# Fitting a nanobody to an ABC transporter ATPase

The target is an ABC transporter ATPase from unclassified Crocinitomicaceae, or possibly one domain of it: MIFKSLHPHSKIWIYISSIPINNSYKEEISLLFKKFNDEWKSHGEKISGSLKFIGNNIVVIGANYLGGDMCGRSVDAQVRFVSQIDQELGLDLLNRNNLAFSILDKINIFSFSEIENLIKEDKINRRTRFYNNYCSKNSDSLQLPFGDSPLGSRYFS

The starting binder is a nanobody: QVQLQESGGGLVQAGGSLRLSCAASGSTSSINAMGWYRQAPGKEREQVAGILGYTLTNYADSVKGRFTISRDNDTVYLQMNSLKPEDTAVYYCAAEARVGRDSDEETIYWGQGTQVTVSS

Predicted structure:
């Protein structure tokens, strides 16, 4: 489970910043999320939300499963929260071209446009650990070999 | 399997230089990244420098401008200049490579560590 405290069917959003999130920023994001979470609802029902950091570049948000699909307004609300964080702290968490790899236990952020050259230059390969940017449920694997991911499988046969 | 053998550690006065070497052997064709880590007593292990392939380097802020990582075939080097007492630590070589000949997984192989001591 990505969040041990959440149901396996809980919705997950992964956000990747190319700009490092220092400890002061992590504290501010956590405080802002607590305020956001106090007001977060789907179909009038309180959402038990969770947030965590992975290294200095990744924010993962989870919404505990309430027995059905979340309404679009509740999903939009957490996107607006992330947009506020990007604006106030100068981050790029909403940039979908940011891709995260774990190499030597360190997170490396590359743009989608760089991936083909990185493969050609043997800097990444099918086995390189990748943070799954299509991760959507608490039961999903957050990390997997790049070649096994939806994105990475396009580059290897 | 990859085996890493480190050399070049020792005692040096502040302001001096050392060059660490690490030779990889075994299934080295699967190595896509190599690096140097250090651990001082009572501290967590930290990456000092890394190199992806042969040319894409990164450094911890505390050593940038003083340390240089390089790789030649299956040997990685760390040139350490302008050494300070706070650089005192056990330095570990690391390589990221396939878990075994048949695996689709990566792992990090570690050297035994070499002591670097910088006296004031």

The site combines hydrophobic target residues (I103, L104, F110) with K106 and a polar, heavily charged loop from D122 to T128. Binder residues A33, Y37, E96 and I108 gather around target L104, while L52 and L56 in CDR2 lie against target F110 and K123. In CDR3, D104 and E106 form salt bridges with target R126 and R127. Numbering is sequential along each chain and follows no antibody scheme.

All structures and binding outcomes here come from computation, not experiment. Each design is made from, and compared with, the best so far, called the current lead.

## CDR1 and CDR2

Problem: What happens when binder L52->G removes a side chain from CDR2?

Solution: The design scores far below the starting nanobody. L52 rests against target I103, F110 and K123, and with glycine no reliable bound arrangement emerges. Lost hydrophobic contact and a looser backbone are both plausible causes.

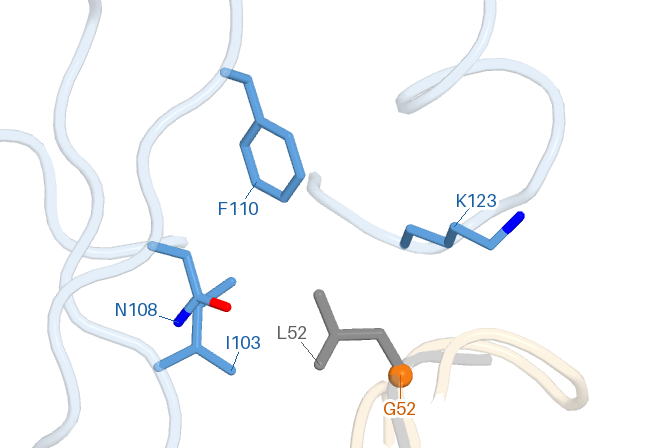
Binder L52->G is laid onto the earlier pose near target I103, F110 and K123, with the old side chain gray, the new residue orange and target residues blue. Here and below, any dashes link polar atoms that lie close in one sampled model; the text counts only contacts that most of the models share.

Problem: How does binder G35->A, which adds one methyl group to CDR1, fare?

Solution: It is predicted to strengthen binding and becomes the current lead. Both residues only graze target L104, and binder Y37 stops packing against that leucine, so the contacts do not explain the gain. Alanine may steady the binder's own structure.

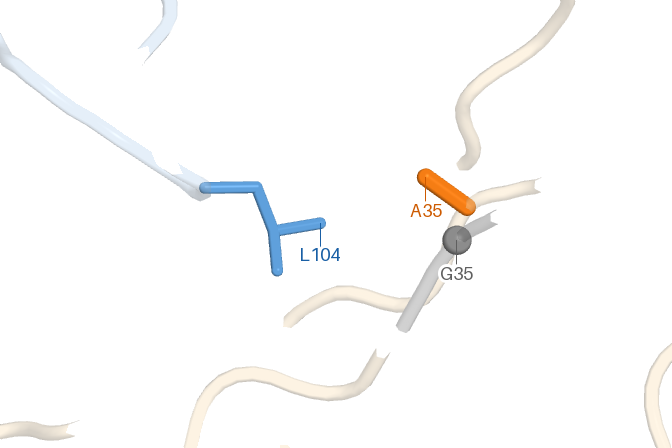
Binder G35->A is shown beside target L104.

Problem: What does an aromatic ring in CDR1 do, through binder N32->Y?

Solution: Predicted affinity is about unchanged, so the current lead stays. N32 hydrogen-bonds to the backbone of target K123, whereas tyrosine lies against target K123 and N125 and hydrogen-bonds to T128. Binder R98 also leaves target R127 for a salt bridge with D122, and binder E106 loses its packing against R127. Gains and losses appear to cancel.

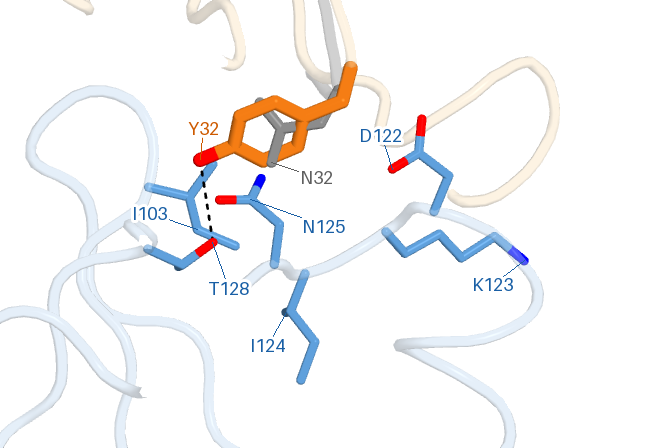
Binder N32->Y appears with target D122, K123, N125 and T128.

## Around target R127 and L104

Problem: Suppose binder S30->G in CDR1 comes together with I108->F in CDR3. What follows?

Solution: The pair comes out far behind in the prediction, with no dependable placement on the target. In the current lead, S30 only brushes target R127, while I108 sits against target L104 and D105. This design alone cannot separate the two mutations.

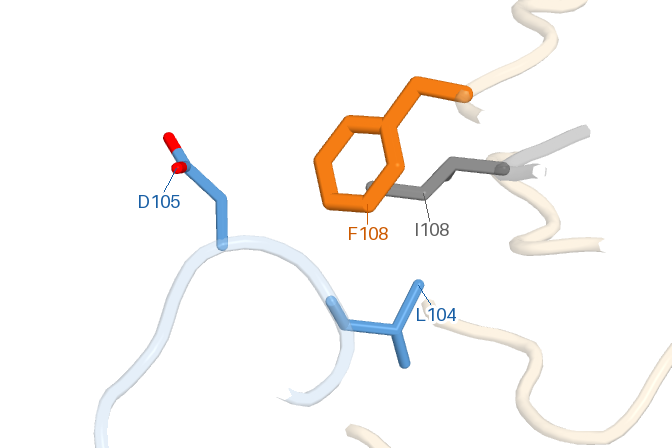
Binder I108->F is shown with target L104 and D105.

Problem: Does the kind of positive side chain matter, as in binder R98->K in CDR3?

Solution: The design scores about level with the current lead and is not kept. Lysine, like arginine, lies against target R127, so two positive charges remain close together.

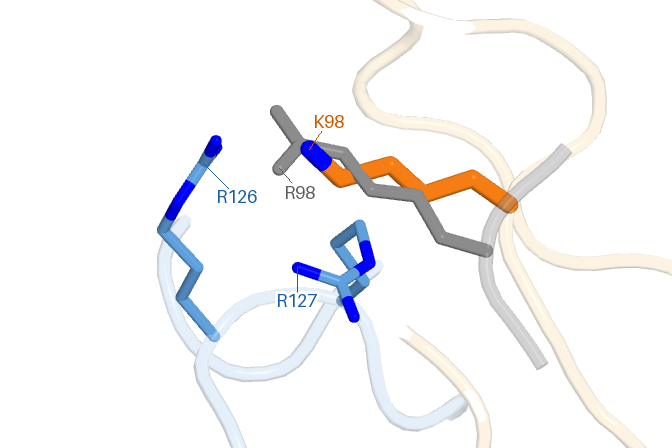
Binder R98->K appears beside target R126 and R127.

Problem: What about binder M34->L, one hydrophobic residue for another in CDR1?

Solution: Predicted affinity decreases, and methionine stays. Either residue hardly reaches target L104, but the mutation costs binder N32 its hydrogen bond to the backbone of target K123. The branched leucine may shift CDR1, acting on the interface through a neighbor.

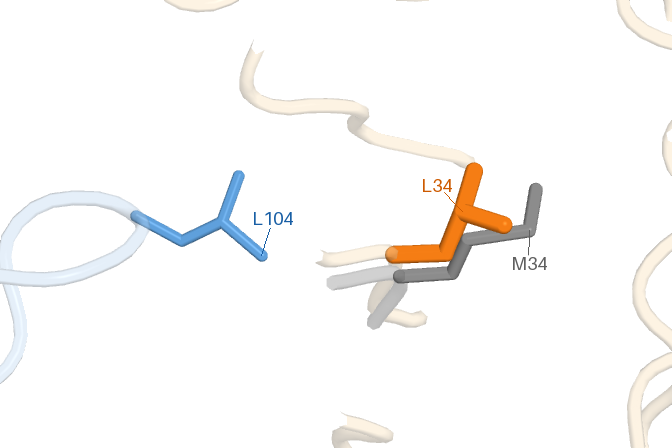
Binder M34->L is drawn with target L104.

## CDR2 and the base of CDR3

Problem: How does the complex respond to binder T55->Y, a larger side chain in CDR2?

Solution: The mutation is computed to be strongly unfavorable. T55 makes only glancing contact with target K123, and the tyrosine design has no trustworthy pose. So little contact does not explain so large a loss, though the ring might crowd or reshape the loop.

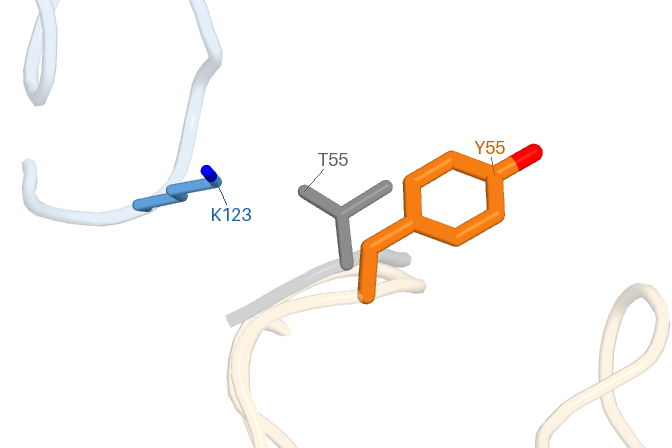
Binder T55->Y is shown near target K123.

Problem: What comes of two new aromatic residues in the binder, N58->Y in CDR2 and A94->W in CDR3?

Solution: Together they are predicted to weaken binding greatly. In the current lead, N58 scarcely meets target K106 and A94 scarcely meets target L104. With both enlarged, the binder cannot be placed with confidence. Crowding is plausible, but either mutation could be responsible.

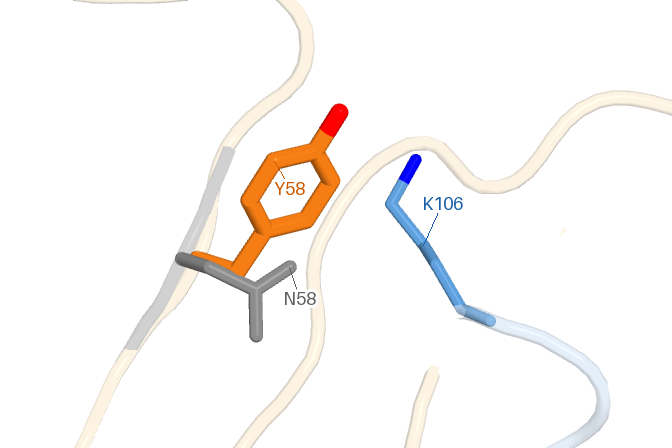
Binder N58->Y is laid onto the earlier pose beside target K106.

Problem: What does binder I108->F do on its own?

Solution: It scores far below the current lead, so this mutation suffices for a large loss without S30->G. Isoleucine fits against target L104 and D105, while phenylalanine again yields no reliable complex. The space probably suits a compact aliphatic side chain better than a rigid ring.

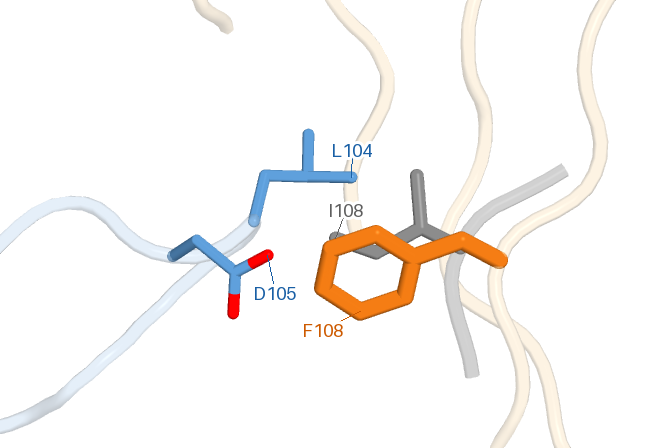
Binder I108->F appears next to target L104 and D105.

Problem: Where does a design with binder S30->T in CDR1 and L56->R in CDR2 land?

Solution: Predicted affinity decreases sharply, and no convincing pose remains. S30 is marginal to target R127, whereas L56 leans on target F110 and K123. Arginine would bring positive charge close to that lysine. Repulsion is a reasonable guess, although the threonine may contribute too.

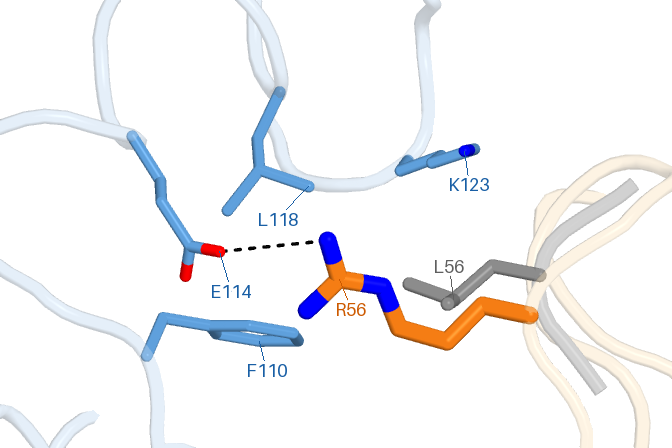
Binder L56->R is shown with target F110, E114, L118 and K123.

## CDR3 and the charged loop

Problem: What happens when binder E106->L replaces an acidic CDR3 residue with a hydrophobic one?

Solution: The design comes out ahead in the prediction and becomes the current lead, keeping G35->A. The glutamate's salt bridge to target R127 goes, and leucine settles against target T128. Binder R98 leaves the like-charged R127 to pair with target D122. Binder D104 gains a backbone hydrogen bond to target N125, and binder N32 packs against target K123, though binder L56 loses target F110.

The gain probably reflects the whole rearrangement, since R98 makes the same switch with N32->Y for no net benefit.

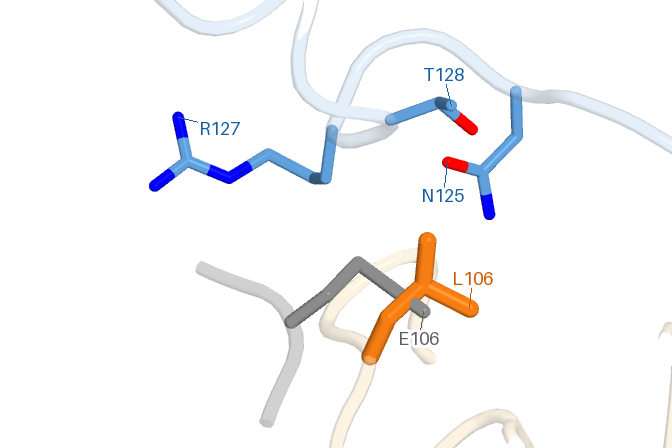
Binder E106->L is drawn with target N125, R127 and T128.

## The patch at target I103 and L104

Problem: Does the same exchange behave alike elsewhere in CDR3, as binder E96->L?

Solution: This one is predicted to weaken binding and is dropped. E96 contacts target I103 and L104 and hydrogen-bonds to the L104 backbone. Leucine keeps only the packing against L104, and binder L106 loses target T128. New contacts from binder N32, L56 and N58 apparently cannot make up for this, suggesting that the backbone bond matters.

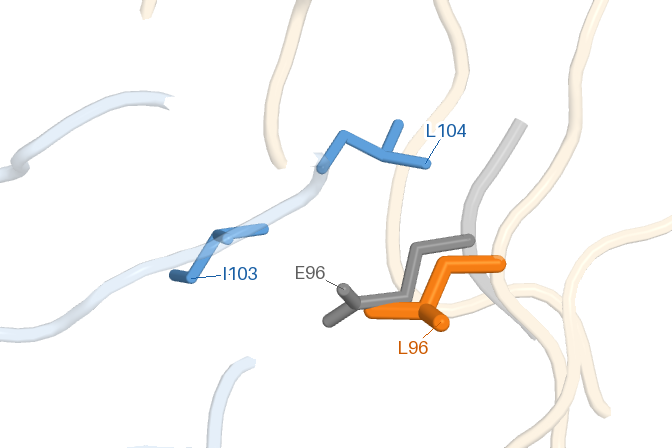
Binder E96->L appears with target I103 and L104.

Problem: What if the binder shrinks in CDR2 with L52->V and grows in CDR3 with A94->L?

Solution: The combination is computed to be highly unfavorable. L94 now packs against target L104, but V52 only skims target I103 and D122, giving up leucine's close fit to I103, F110 and K123. Binder N32 also loses target K123, and binder E96 loses target I103. Valine may be too short, or L94 may push the partners apart.

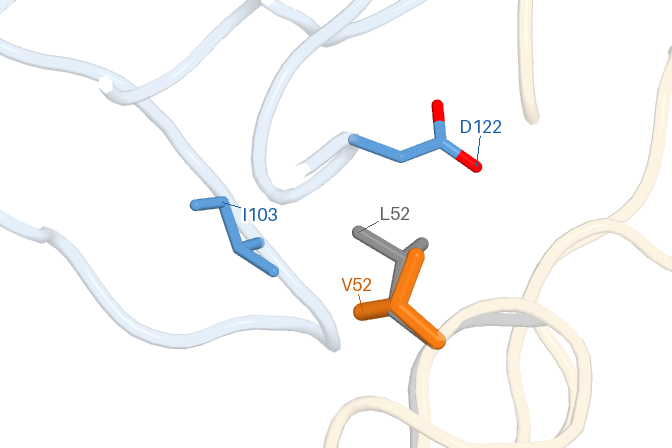
Binder L52->V is shown near target I103 and D122, with the old binder laid onto the new pose.

Problem: What does reversing a charge with binder E96->R do?

Solution: The design falls far behind in the prediction. Arginine still lies against target I103 and L104, but its hydrogen bond goes to the backbone of target K123 instead of L104. Binder N32 shifts its own bond from target K123 to D122, and CDR3 loses packing against target N125 and T128. Both replacements for E96 thus give up the same backbone bond, and positive charge near a basic loop may add to the cost.

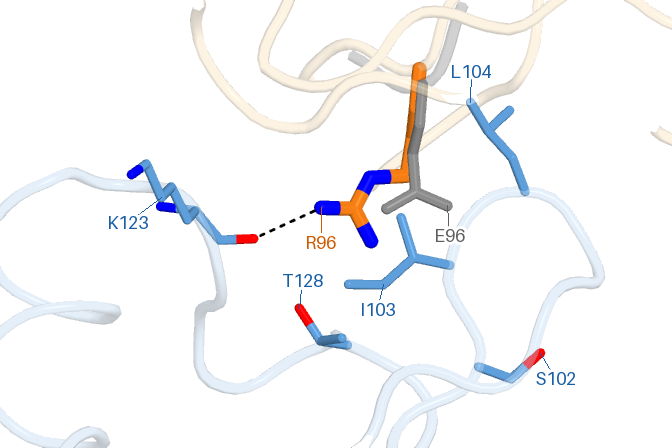
Binder E96->R is drawn with target I103, L104, K123 and T128.

Problem: How does a much larger residue in CDR1 fare, with binder A35->W?

Solution: It scores far below the current lead. Alanine has only a light touch on target L104, and tryptophan leaves no credible bound model. With alanine ahead of both glycine and tryptophan, the position seems to have room for a methyl group but not a double ring.

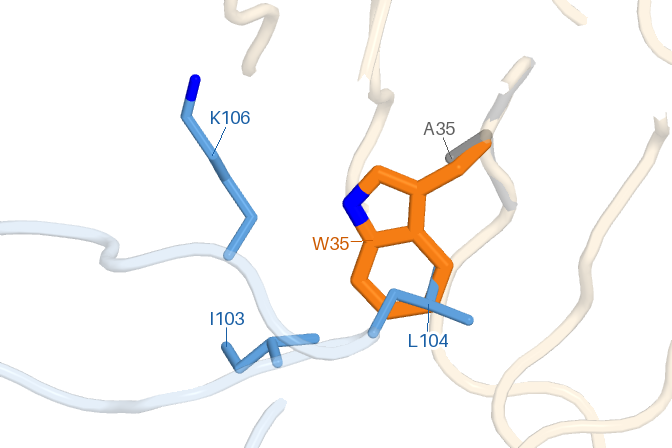
Binder A35->W is laid onto the earlier pose near target I103, L104 and K106.

Problem: Binder L52->E puts a negative charge near target K123. What is the result?

Solution: Predicted affinity decreases steeply. Leucine contacts target I103 and F110 as well as that lysine, and the glutamate design finds no dependable pose. Burying a carboxylate among hydrophobic groups probably costs more than a salt bridge could repay.

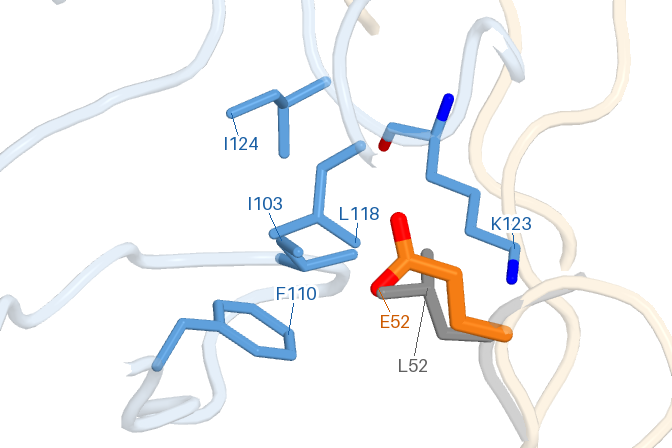
Binder L52->E is laid onto the earlier pose among target I103, F110, L118 and K123.

Problem: What does binder A33->W, which offers more hydrophobic surface in CDR1, bring?

Solution: It is predicted to weaken binding severely. Alanine already sits against target L104, and with tryptophan the complex cannot be modelled reliably. There is probably no space for the larger side chain.

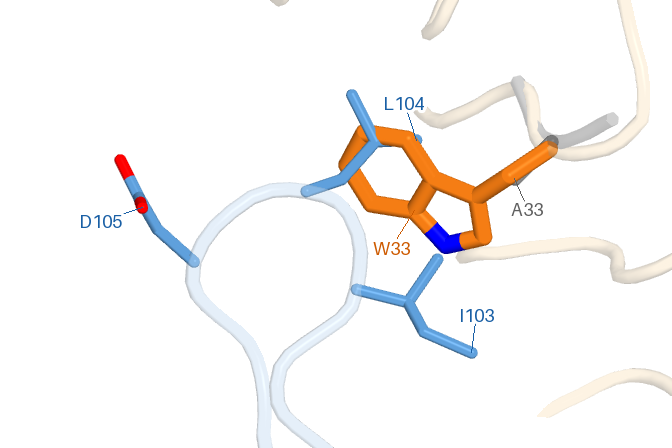
Binder A33->W is laid onto the earlier pose beside target I103, L104 and D105.

## CDR2 and target K123

Problem: How does a more polar CDR2 fare, with binder Y54->H and L56->N?

Solution: Predicted affinity increases, and this design becomes the current lead. Position 56 trades packing against target K123 for a hydrogen bond to it, and binder L106 gains contact with target N125. Neither residue at 54 touches the target consistently. A neutral amide suits a lysine neighbor, so the new bond may help, but the credit belongs to the pair.

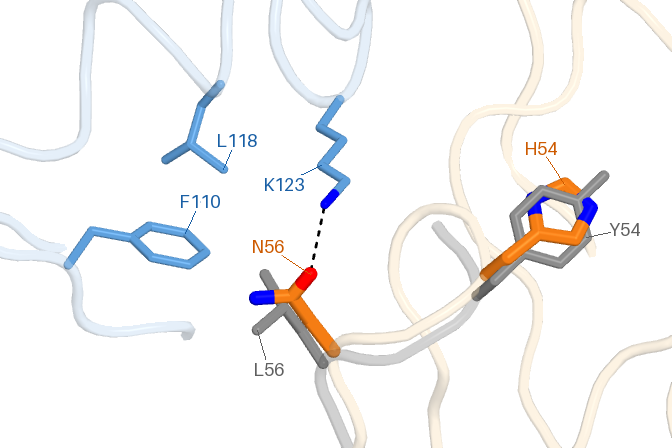
Binder L56->N and Y54->H are shown with target F110, L118 and K123.

## The whole interface

The best design carries G35->A, Y54->H, L56->N and E106->L. It comes out far ahead of the starting nanobody in the prediction, and its interface is modelled with moderate confidence.

Its sequence is: QVQLQESGGGLVQAGGSLRLSCAASGSTSSINAMAWYRQAPGKEREQVAGILGHTNTNYADSVKGRFTISRDNDTVYLQMNSLKPEDTAVYYCAAEARVGRDSDELTIYWGQGTQVTVSS

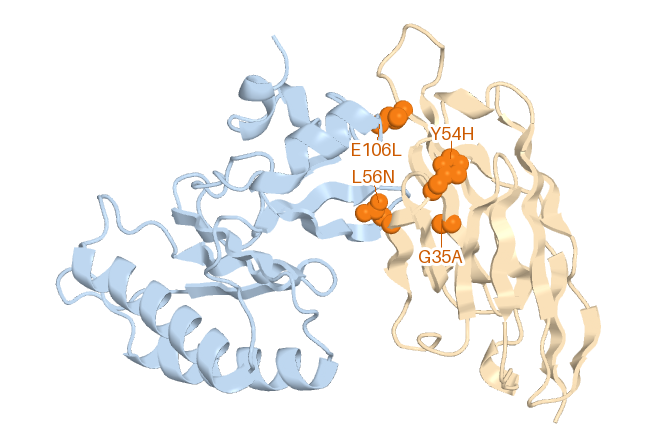
The final complex has the target in pale blue and the binder in pale orange, with side chains that differ from the start as orange spheres.

What does this target want from a binder? The predictions favor a close fit around its hydrophobic patch: binder L52 against target I103, F110 and K123, with a small A33 and an aliphatic I108 against target L104. Binder Y37 and E96 hydrogen-bond to the L104 backbone, and glutamate is preferred at 96 over leucine or arginine. Nearby, the binder does best with M34 and A35.

Along the charged loop, the favored design has binder N32 and N56 hydrogen-bonding to target K123. Binder R98, D104 and E105 form salt bridges with target D122, R126 and R127, respectively. At binder 106, a leucine against target N125 and T128 is preferred to glutamate.

The predictions argue against glycine or glutamate at binder 52, against giving up the backbone bond at 96, and against bulky aromatic residues at 33, 35, 55 and 108. A residue that makes little contact with the target does not necessarily have room to grow.